The target was a peptidase inhibitor family I36 protein from Amycolatopsis.

Target sequence: MLAFSFATALPAGAATAPPTASAADGYVYAYTEVGADCHWSNNAPSWGDCTNNVNAVFNNGYMATNDKVNLYWGASYAGAWACIGRGDTWWPLSSGQWIFSWGPGRSGYGQSVQDNIASSKWVSYCGN

Starting nanobody sequence: EVQLVESGGGLVQPGGSLRLSCAASGRTFGIIKVGWYRQAPGKGRELVAGILELNSKTGYADSVKGRFTISRDNAKNTLYLQMNSLRPEDTAVYYCAFFIPDPAAPAGRSIGYWGQGTLVTVSS

This is the structural model for those sequences.
Amino acid sequence: MLAFSFATALPAGAATAPPTASAADGYVYAYTEVGADCHWSNNAPSWGDCTNNVNAVFNNGYMATNDKVNLYWGASYAGAWACIGRGDTWWPLSSGQWIFSWGPGRSGYGQSVQDNIASSKWVSYCGN
Amino acid sequence: EVQLVESGGGLVQPGGSLRLSCAASGRTFGIIKVGWYRQAPGKGRELVAGILELNSKTGYADSVKGRFTISRDNAKNTLYLQMNSLRPEDTAVYYCAFFIPDPAAPAGRSIGYWGQGTLVTVSS
Repeated sequence: MLAFSFATALPAGAATAPPTASAADGYVYAYTEVGADCHWSNNAPSWGDCTNNVNAVFNNGYMATNDKVNLYWGASYAGAWACIGRGDTWWPLSSGQWIFSWGPGRSGYGQSVQDNIASSKWVSYCGN
Repeated sequence: EVQLVESGGGLVQPGGSLRLSCAASGRTFGIIKVGWYRQAPGKGRELVAGILELNSKTGYADSVKGRFTISRDNAKNTLYLQMNSLRPEDTAVYYCAFFIPDPAAPAGRSIGYWGQGTLVTVSS
């Protein structure tokens, strides 16, 4: 069962649409169940306190060539990975909906990303 | 530098309703996540409902979806949890939390500010 609920008002023939979410700020956000959340504007070879401790990810990156984020099972971009597009939110990871679906044969392939992400890299194409 | 005060807890019969409030004061801009958490006796603290402030997405624990509604009144700096169809397993201390980026953190971590908690007891 999906846990997310979102409602937006459509513009009623006016030229102005209502604001949606906050503007992009160039960060990918990792939200923990408890404790501090993390965010990065660059590649993160270690997720530090957020390593294997995350239940939501939000890619708030700028529109750019490298605006997708690979989320790796291991530190230093090791293992299989999942790829979150710019503007996408994955919550809750405990649903099991998101898995490490890239990198067949690498450690972590096919596992849920919940509490299993250790590093991240900004990429232009998820297969990188 | 954020102070949070919860209210609205109490004793209620199964099937009843409560509305929890969390009044925030101090620096309340730059928030990236707000939420209600609960801790039952002998258990860990769990997320009940949250709002990712940067994109306004809401999320709920499966056990409360369809019964609880989180909302925020930014003009009043108040976070709410409407709890309907309450069950005995909802008995817990409920906490609100606001998370703000820590500008001193080299890895871009946030700081969580927590209220003192409000007890909700669901019992006949």

All structures and changes in binding described here were predicted by computation, and none was measured.

The first round tested L54T in CDR2 of the binder (residues are numbered sequentially along each chain). The starting nanobody, which served as the working design, could not be placed reliably on the target, so Leu54 had no assignable partners. The mutant was a poorer predicted binder and was discarded. Threonine offers less nonpolar surface than leucine, but the mutant's placement was also uncertain, and no contact explained the loss.

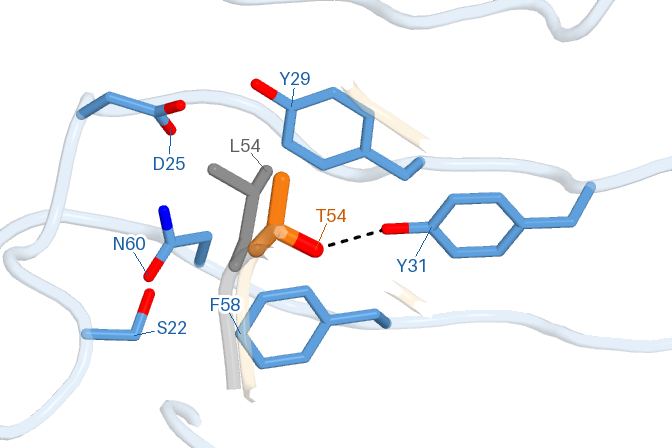
L54T is shown with target Ser22, Tyr29, Tyr31 and Phe58, with the old side chain in gray, the new one in orange and target residues in blue. Each close-up shows one of several predicted models, with close polar atoms joined by dashes; the discussion ignores those that don't recur across predictions.

Round 2 introduced S110L, exchanging a small polar CDR3 residue with undefined contacts for a larger hydrophobic one. This mutation was expected to hurt binding, so Ser110 stayed. No dependable partners emerged for the leucine, which left open whether the added bulk or the missing hydroxyl mattered.

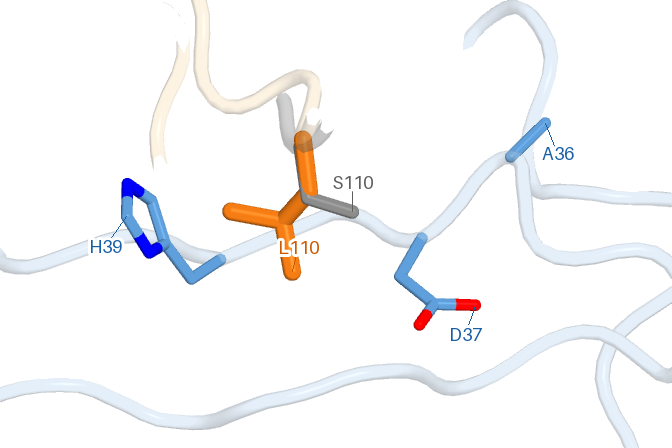
S110L is shown with target Ala36, Asp37 and His39.

In round 3, P101E put a flexible, negatively charged residue in place of a CDR3 proline whose contacts were unknown. The variant was predicted to bind more weakly and was dropped. Its binding mode remained unresolved, so the effect of the charge could not be separated from that of loosening the backbone.

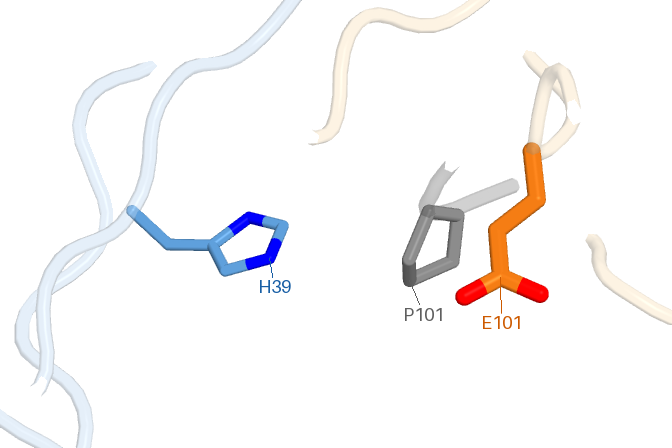
P101E is shown beside target His39.

Round 4 returned to CDR2 with L52Y, where the leucine had no established target neighbors. The result was a poorer predicted binder, and Leu52 was retained. Tyrosine is larger and ends in a polar hydroxyl, but without a trustworthy complex neither feature could be tied to the outcome.

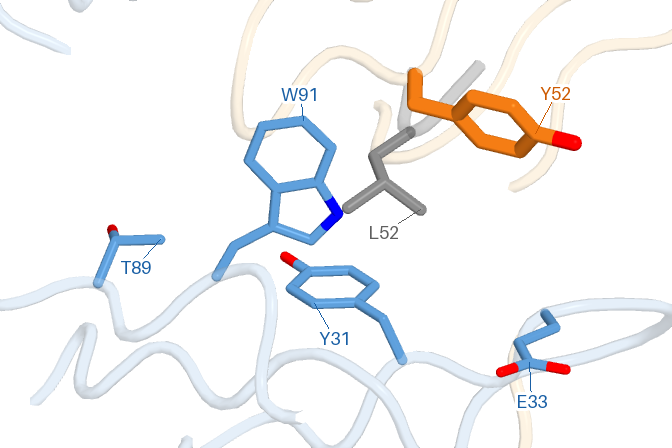
L52Y is shown with target Tyr31, Glu33, Thr89 and Trp91.

N55Y, in round 5, replaced a small CDR2 amide, likewise without defined partners, with an aromatic ring. This nanobody was expected to be a weaker binder than the working design and was set aside. It settled into no clear orientation on the target, and the cause remained unknown.

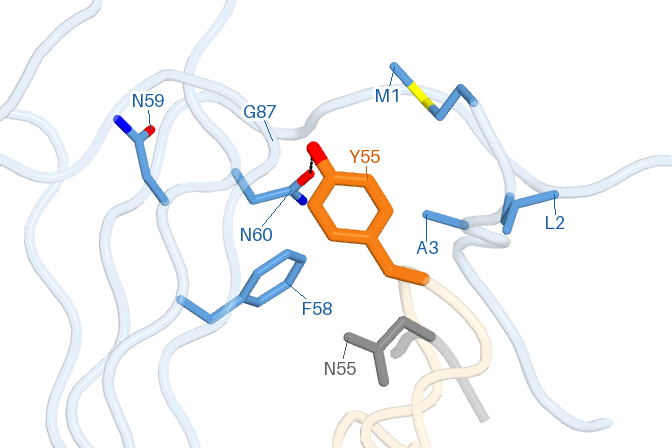
N55Y is shown with target residues including Phe58, Asn59, Asn60 and Gly87.

Round 6 removed a CDR2 side chain through T58G. What the binder's Thr58 touched was uncertain. Weaker binding was predicted, and the threonine was kept. Glycine may have made the backbone too flexible, although no reliable contacts were available to support that idea.

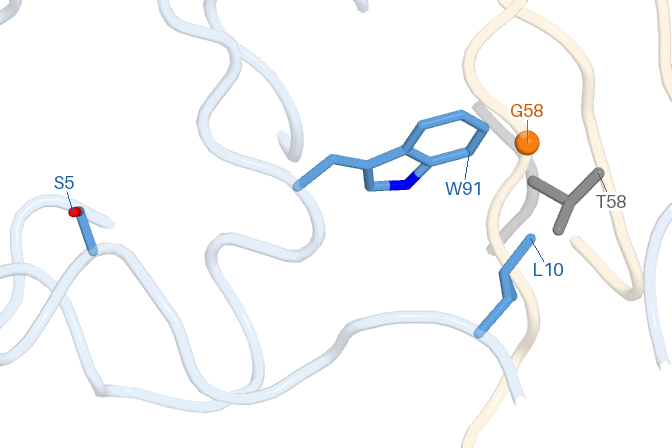
T58G is shown with target Ser5, Leu10 and Trp91.

Round 7 moved to CDR1, where I32Y substituted an aromatic side chain for a branched aliphatic one with no assigned contacts. The change was expected to hurt and was not adopted. The tyrosine could not be positioned with confidence either, so the structure offered no explanation.

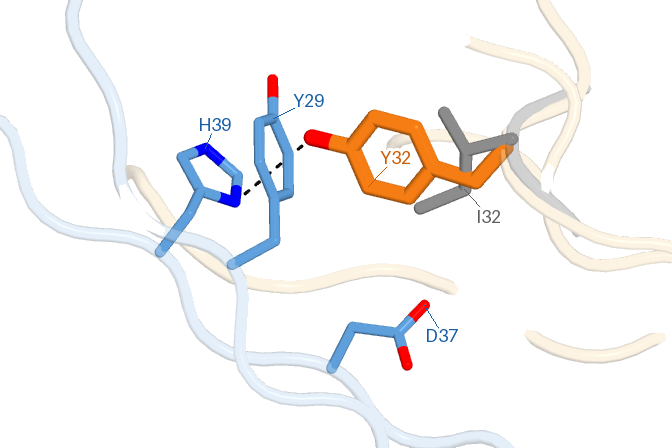
I32Y is shown with target Tyr29, Asp37 and His39, with the old binder superimposed on the new pose.

In round 8, G59N added a polar side chain at a CDR2 glycine whose relation to the target was undetermined. The mutant was a poorer predicted binder, and Gly59 remained. Asparagine gained no identifiable partner. It might have crowded the binder's own structure, but this was conjecture.

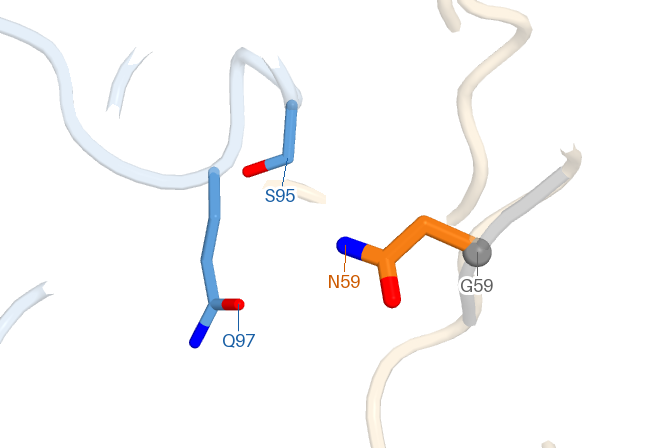
G59N is shown with target Ser95 and Gln97, with the old binder overlaid on the new pose.

Round 9 tested A107W, a large increase in size at a CDR3 alanine with no known contacts. Predicted binding was essentially unchanged, and the starting sequence continued as the working design. The complex was still poorly defined. The position appeared to tolerate a bulky ring without profiting from it.

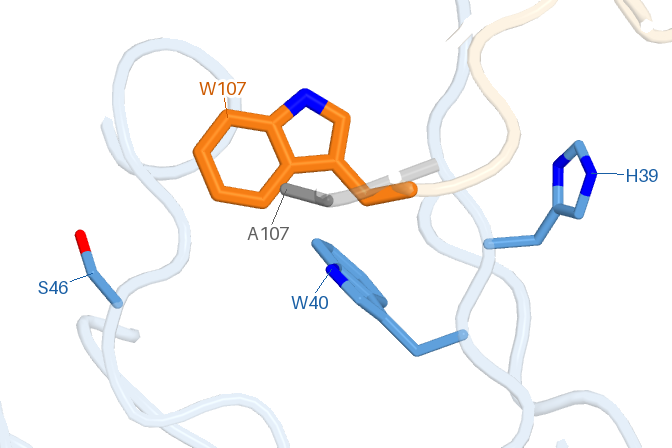
A107W is shown with target His39, Trp40 and Ser46.

Round 10 revisited CDR3 with P101F, again replacing the proline whose partners could not be assigned. The variant was predicted to bind more tightly and became the working design. The nanobody now adopted a well-defined position, with Phe101 resting against target Tyr27 and His39. An aromatic ring suits these flat side chains, and packing against them probably helped anchor the loop. Because glutamate at the same position had been unfavorable, the gain seemed to depend on what phenylalanine supplied, beyond simply removing proline.

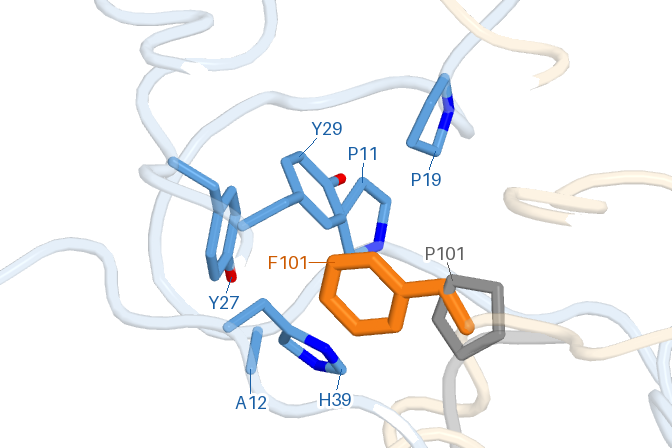
P101F is shown with target residues including Tyr27, Tyr29 and His39, with the old binder superimposed on the new pose.

With Phe101 in place, round 11 introduced K33N in CDR1. The binder's Lys33 had lain against target Tyr31 and Asp37, formed a salt bridge with Asp37 and donated a hydrogen bond to the backbone of Thr32. The mutant was expected to be a weaker binder and was rejected. It also lost the defined binding mode. Asparagine is neutral and shorter than lysine, so it could not replace the charge pair and probably could not reach the same backbone partner.

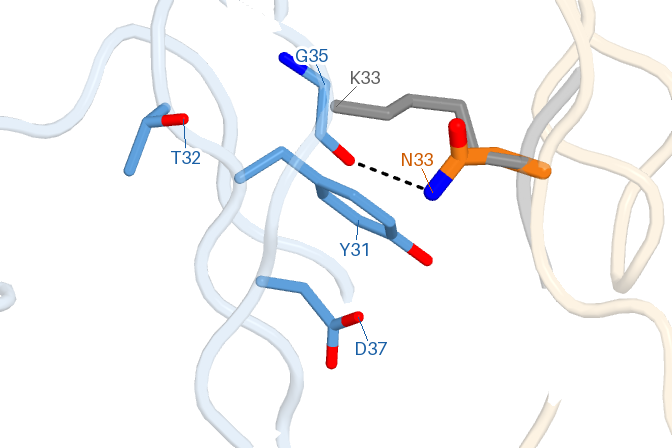
K33N is shown with target Tyr31, Thr32, Gly35 and Asp37.

Round 12 applied L52R to a CDR2 leucine that, in the working design, nestled against target Tyr31 and Trp91. The variant was predicted to bind far more weakly, and Leu52 was kept. No reliable complex remained from which to read the arginine's contacts. A long, charged side chain was probably costly to accommodate where leucine had covered aromatic surface. Together with the earlier L52Y result, obtained before Phe101 was present, this suggested a preference for a compact hydrophobic residue.

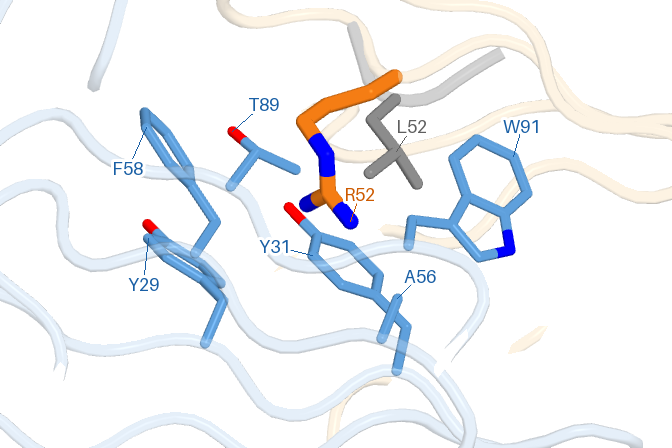
L52R is shown with target residues including Tyr31, Phe58 and Trp91, with the variant overlaid on the earlier design's pose.

In round 13, N55S shortened a CDR2 residue that had contacted target Phe58 and formed a hydrogen bond with target Thr89. This mutation was expected to hurt greatly and was not carried forward. The nanobody's placement became uncertain again. Serine can form hydrogen bonds, but it may have been too short to reach Thr89 while still meeting Phe58. Tyrosine had also been unfavorable here in the starting sequence, consistent with a site matched to the size and geometry of asparagine.

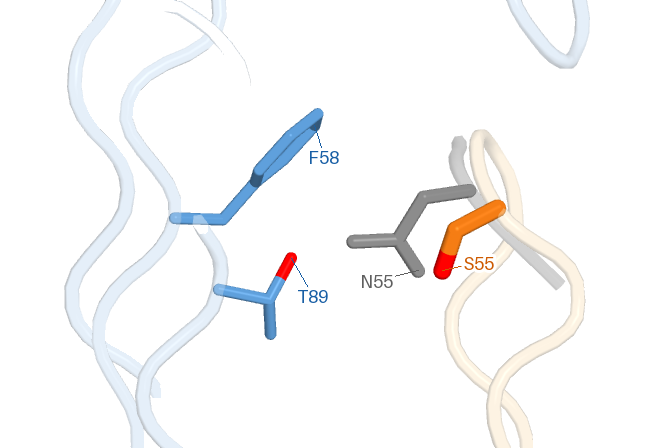
N55S is shown with target Phe58 and Thr89, with the variant superimposed on the earlier design's pose.

Round 14 tested the adjacent mutation L54Y. The side chain of Leu54 had packed against target Tyr29 and Phe58, while its main chain was hydrogen bonded to that of target Ser22. A much poorer predicted binder resulted, leaving the working design as it was. The tyrosine's contacts could not be established. Its rigid ring may have fitted badly against the target's aromatics and displaced the backbone pairing. Since the smaller, more polar threonine had also lost ground in round 1, both the shape and the hydrophobicity of leucine appeared to matter.

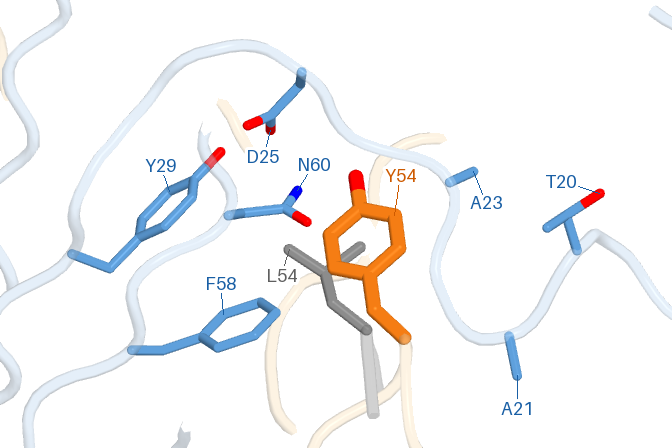
L54Y is shown with target residues including Ala21, Asp25, Tyr29 and Phe58.

S56Y, in round 15, enlarged a CDR2 serine that had made no persistent contact with the target. The mutant was expected to be a stronger binder, and Tyr56 joined Phe101 in the working design. The new ring lay along target Pro19, Thr20 and Ala21, and the nanobody shifted on the target. These small loop residues offer surface that a broad aromatic side chain can cover. The gain probably came from adding that packing without giving up an existing serine contact, although the shift may also have contributed.

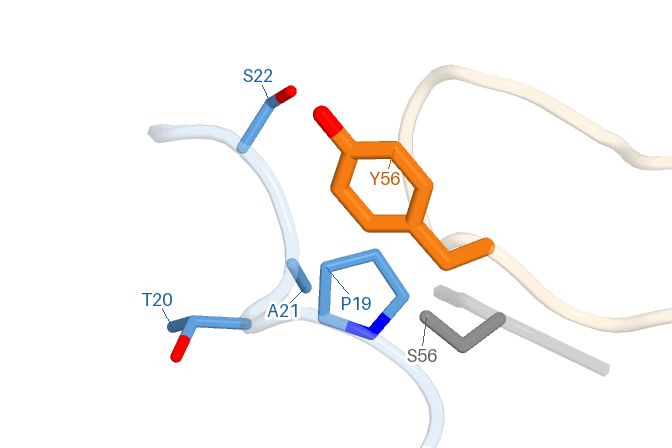
S56Y is shown with target Pro19, Thr20, Ala21 and Ser22.

Round 16 introduced F99S in CDR3, where Phe99 had pressed against target Gly35 and Ala36. The variant was predicted to bind far more tightly, and the mutation was kept. Ser99 formed a hydrogen bond with target Asp37. Contacts also appeared in the binder's framework, with Leu47 meeting target Glu33 and Trp114 meeting target Gly35. The phenyl ring may have held this target loop away from the body of the nanobody, whereas serine both made room and offered a hydroxyl to the carboxylate. The single mutation did not separate these two possible benefits.

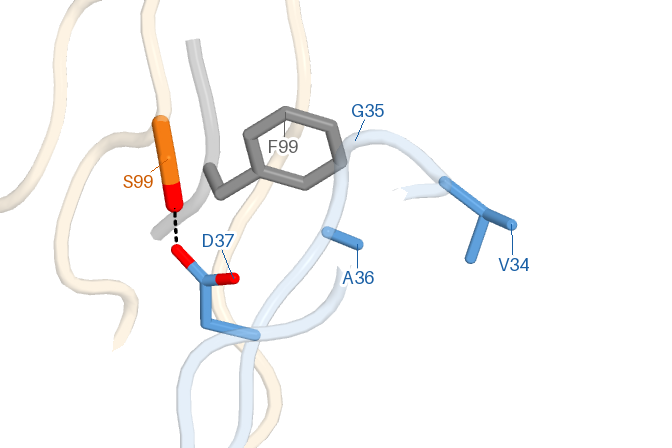
F99S is shown with target Val34, Gly35, Ala36 and Asp37.

The best design overall carried S56Y+F99S+P101F. It was a far better predicted binder than the starting nanobody, and its interface was modelled with confidence.

Final nanobody sequence: EVQLVESGGGLVQPGGSLRLSCAASGRTFGIIKVGWYRQAPGKGRELVAGILELNYKTGYADSVKGRFTISRDNAKNTLYLQMNSLRPEDTAVYYCAFSIFDPAAPAGRSIGYWGQGTLVTVSS

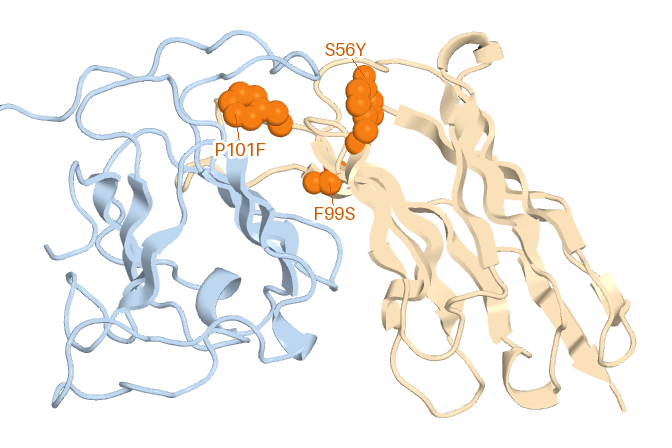
The whole final complex is shown with the target in pale blue, the binder in pale orange and the side chains that differ from the start as orange spheres.

Taken together, the predictions favored a binder that covered the target's aromatic strand surface with medium-sized aliphatic side chains. Binder Leu52 lay on Tyr31 and Trp91, Leu54 on Tyr29 and Phe58, and Ile32 on Tyr29 and Tyr31. Beside them, the amide of binder Asn55 supplied a hydrogen bond to target Thr89. Aromatic rings were favored at binder position 101, against target Tyr27 and His39, and at position 56, where tyrosine retained its contact with target Ala21 in the final complex.

Around target Asp37, the predictions favored polar partners from the binder: a long, positively charged Lys33 for the salt bridge, a small hydroxyl-bearing Ser99, and Ser110, which hydrogen bonded to the Asp37 backbone. The modelled interface also included backbone pairing between binder Gly108 and target His39, a salt bridge from binder Arg109 to target Asp49, and packing of framework Tyr37, Leu47 and Trp114 against the target loop from Glu33 to Gly35, although none of those binder positions was varied.

The predictions argued against bulky or more polar replacements for the binder's Leu52 and Leu54, resizing Asn55, trading Lys33 for a short neutral residue, placing an acid at position 101 and keeping a large ring at position 99. Added bulk was favored where it reached uncovered target surface, while next to target Gly35 and Ala36 a small polar side chain was expected to help much more than an aromatic one.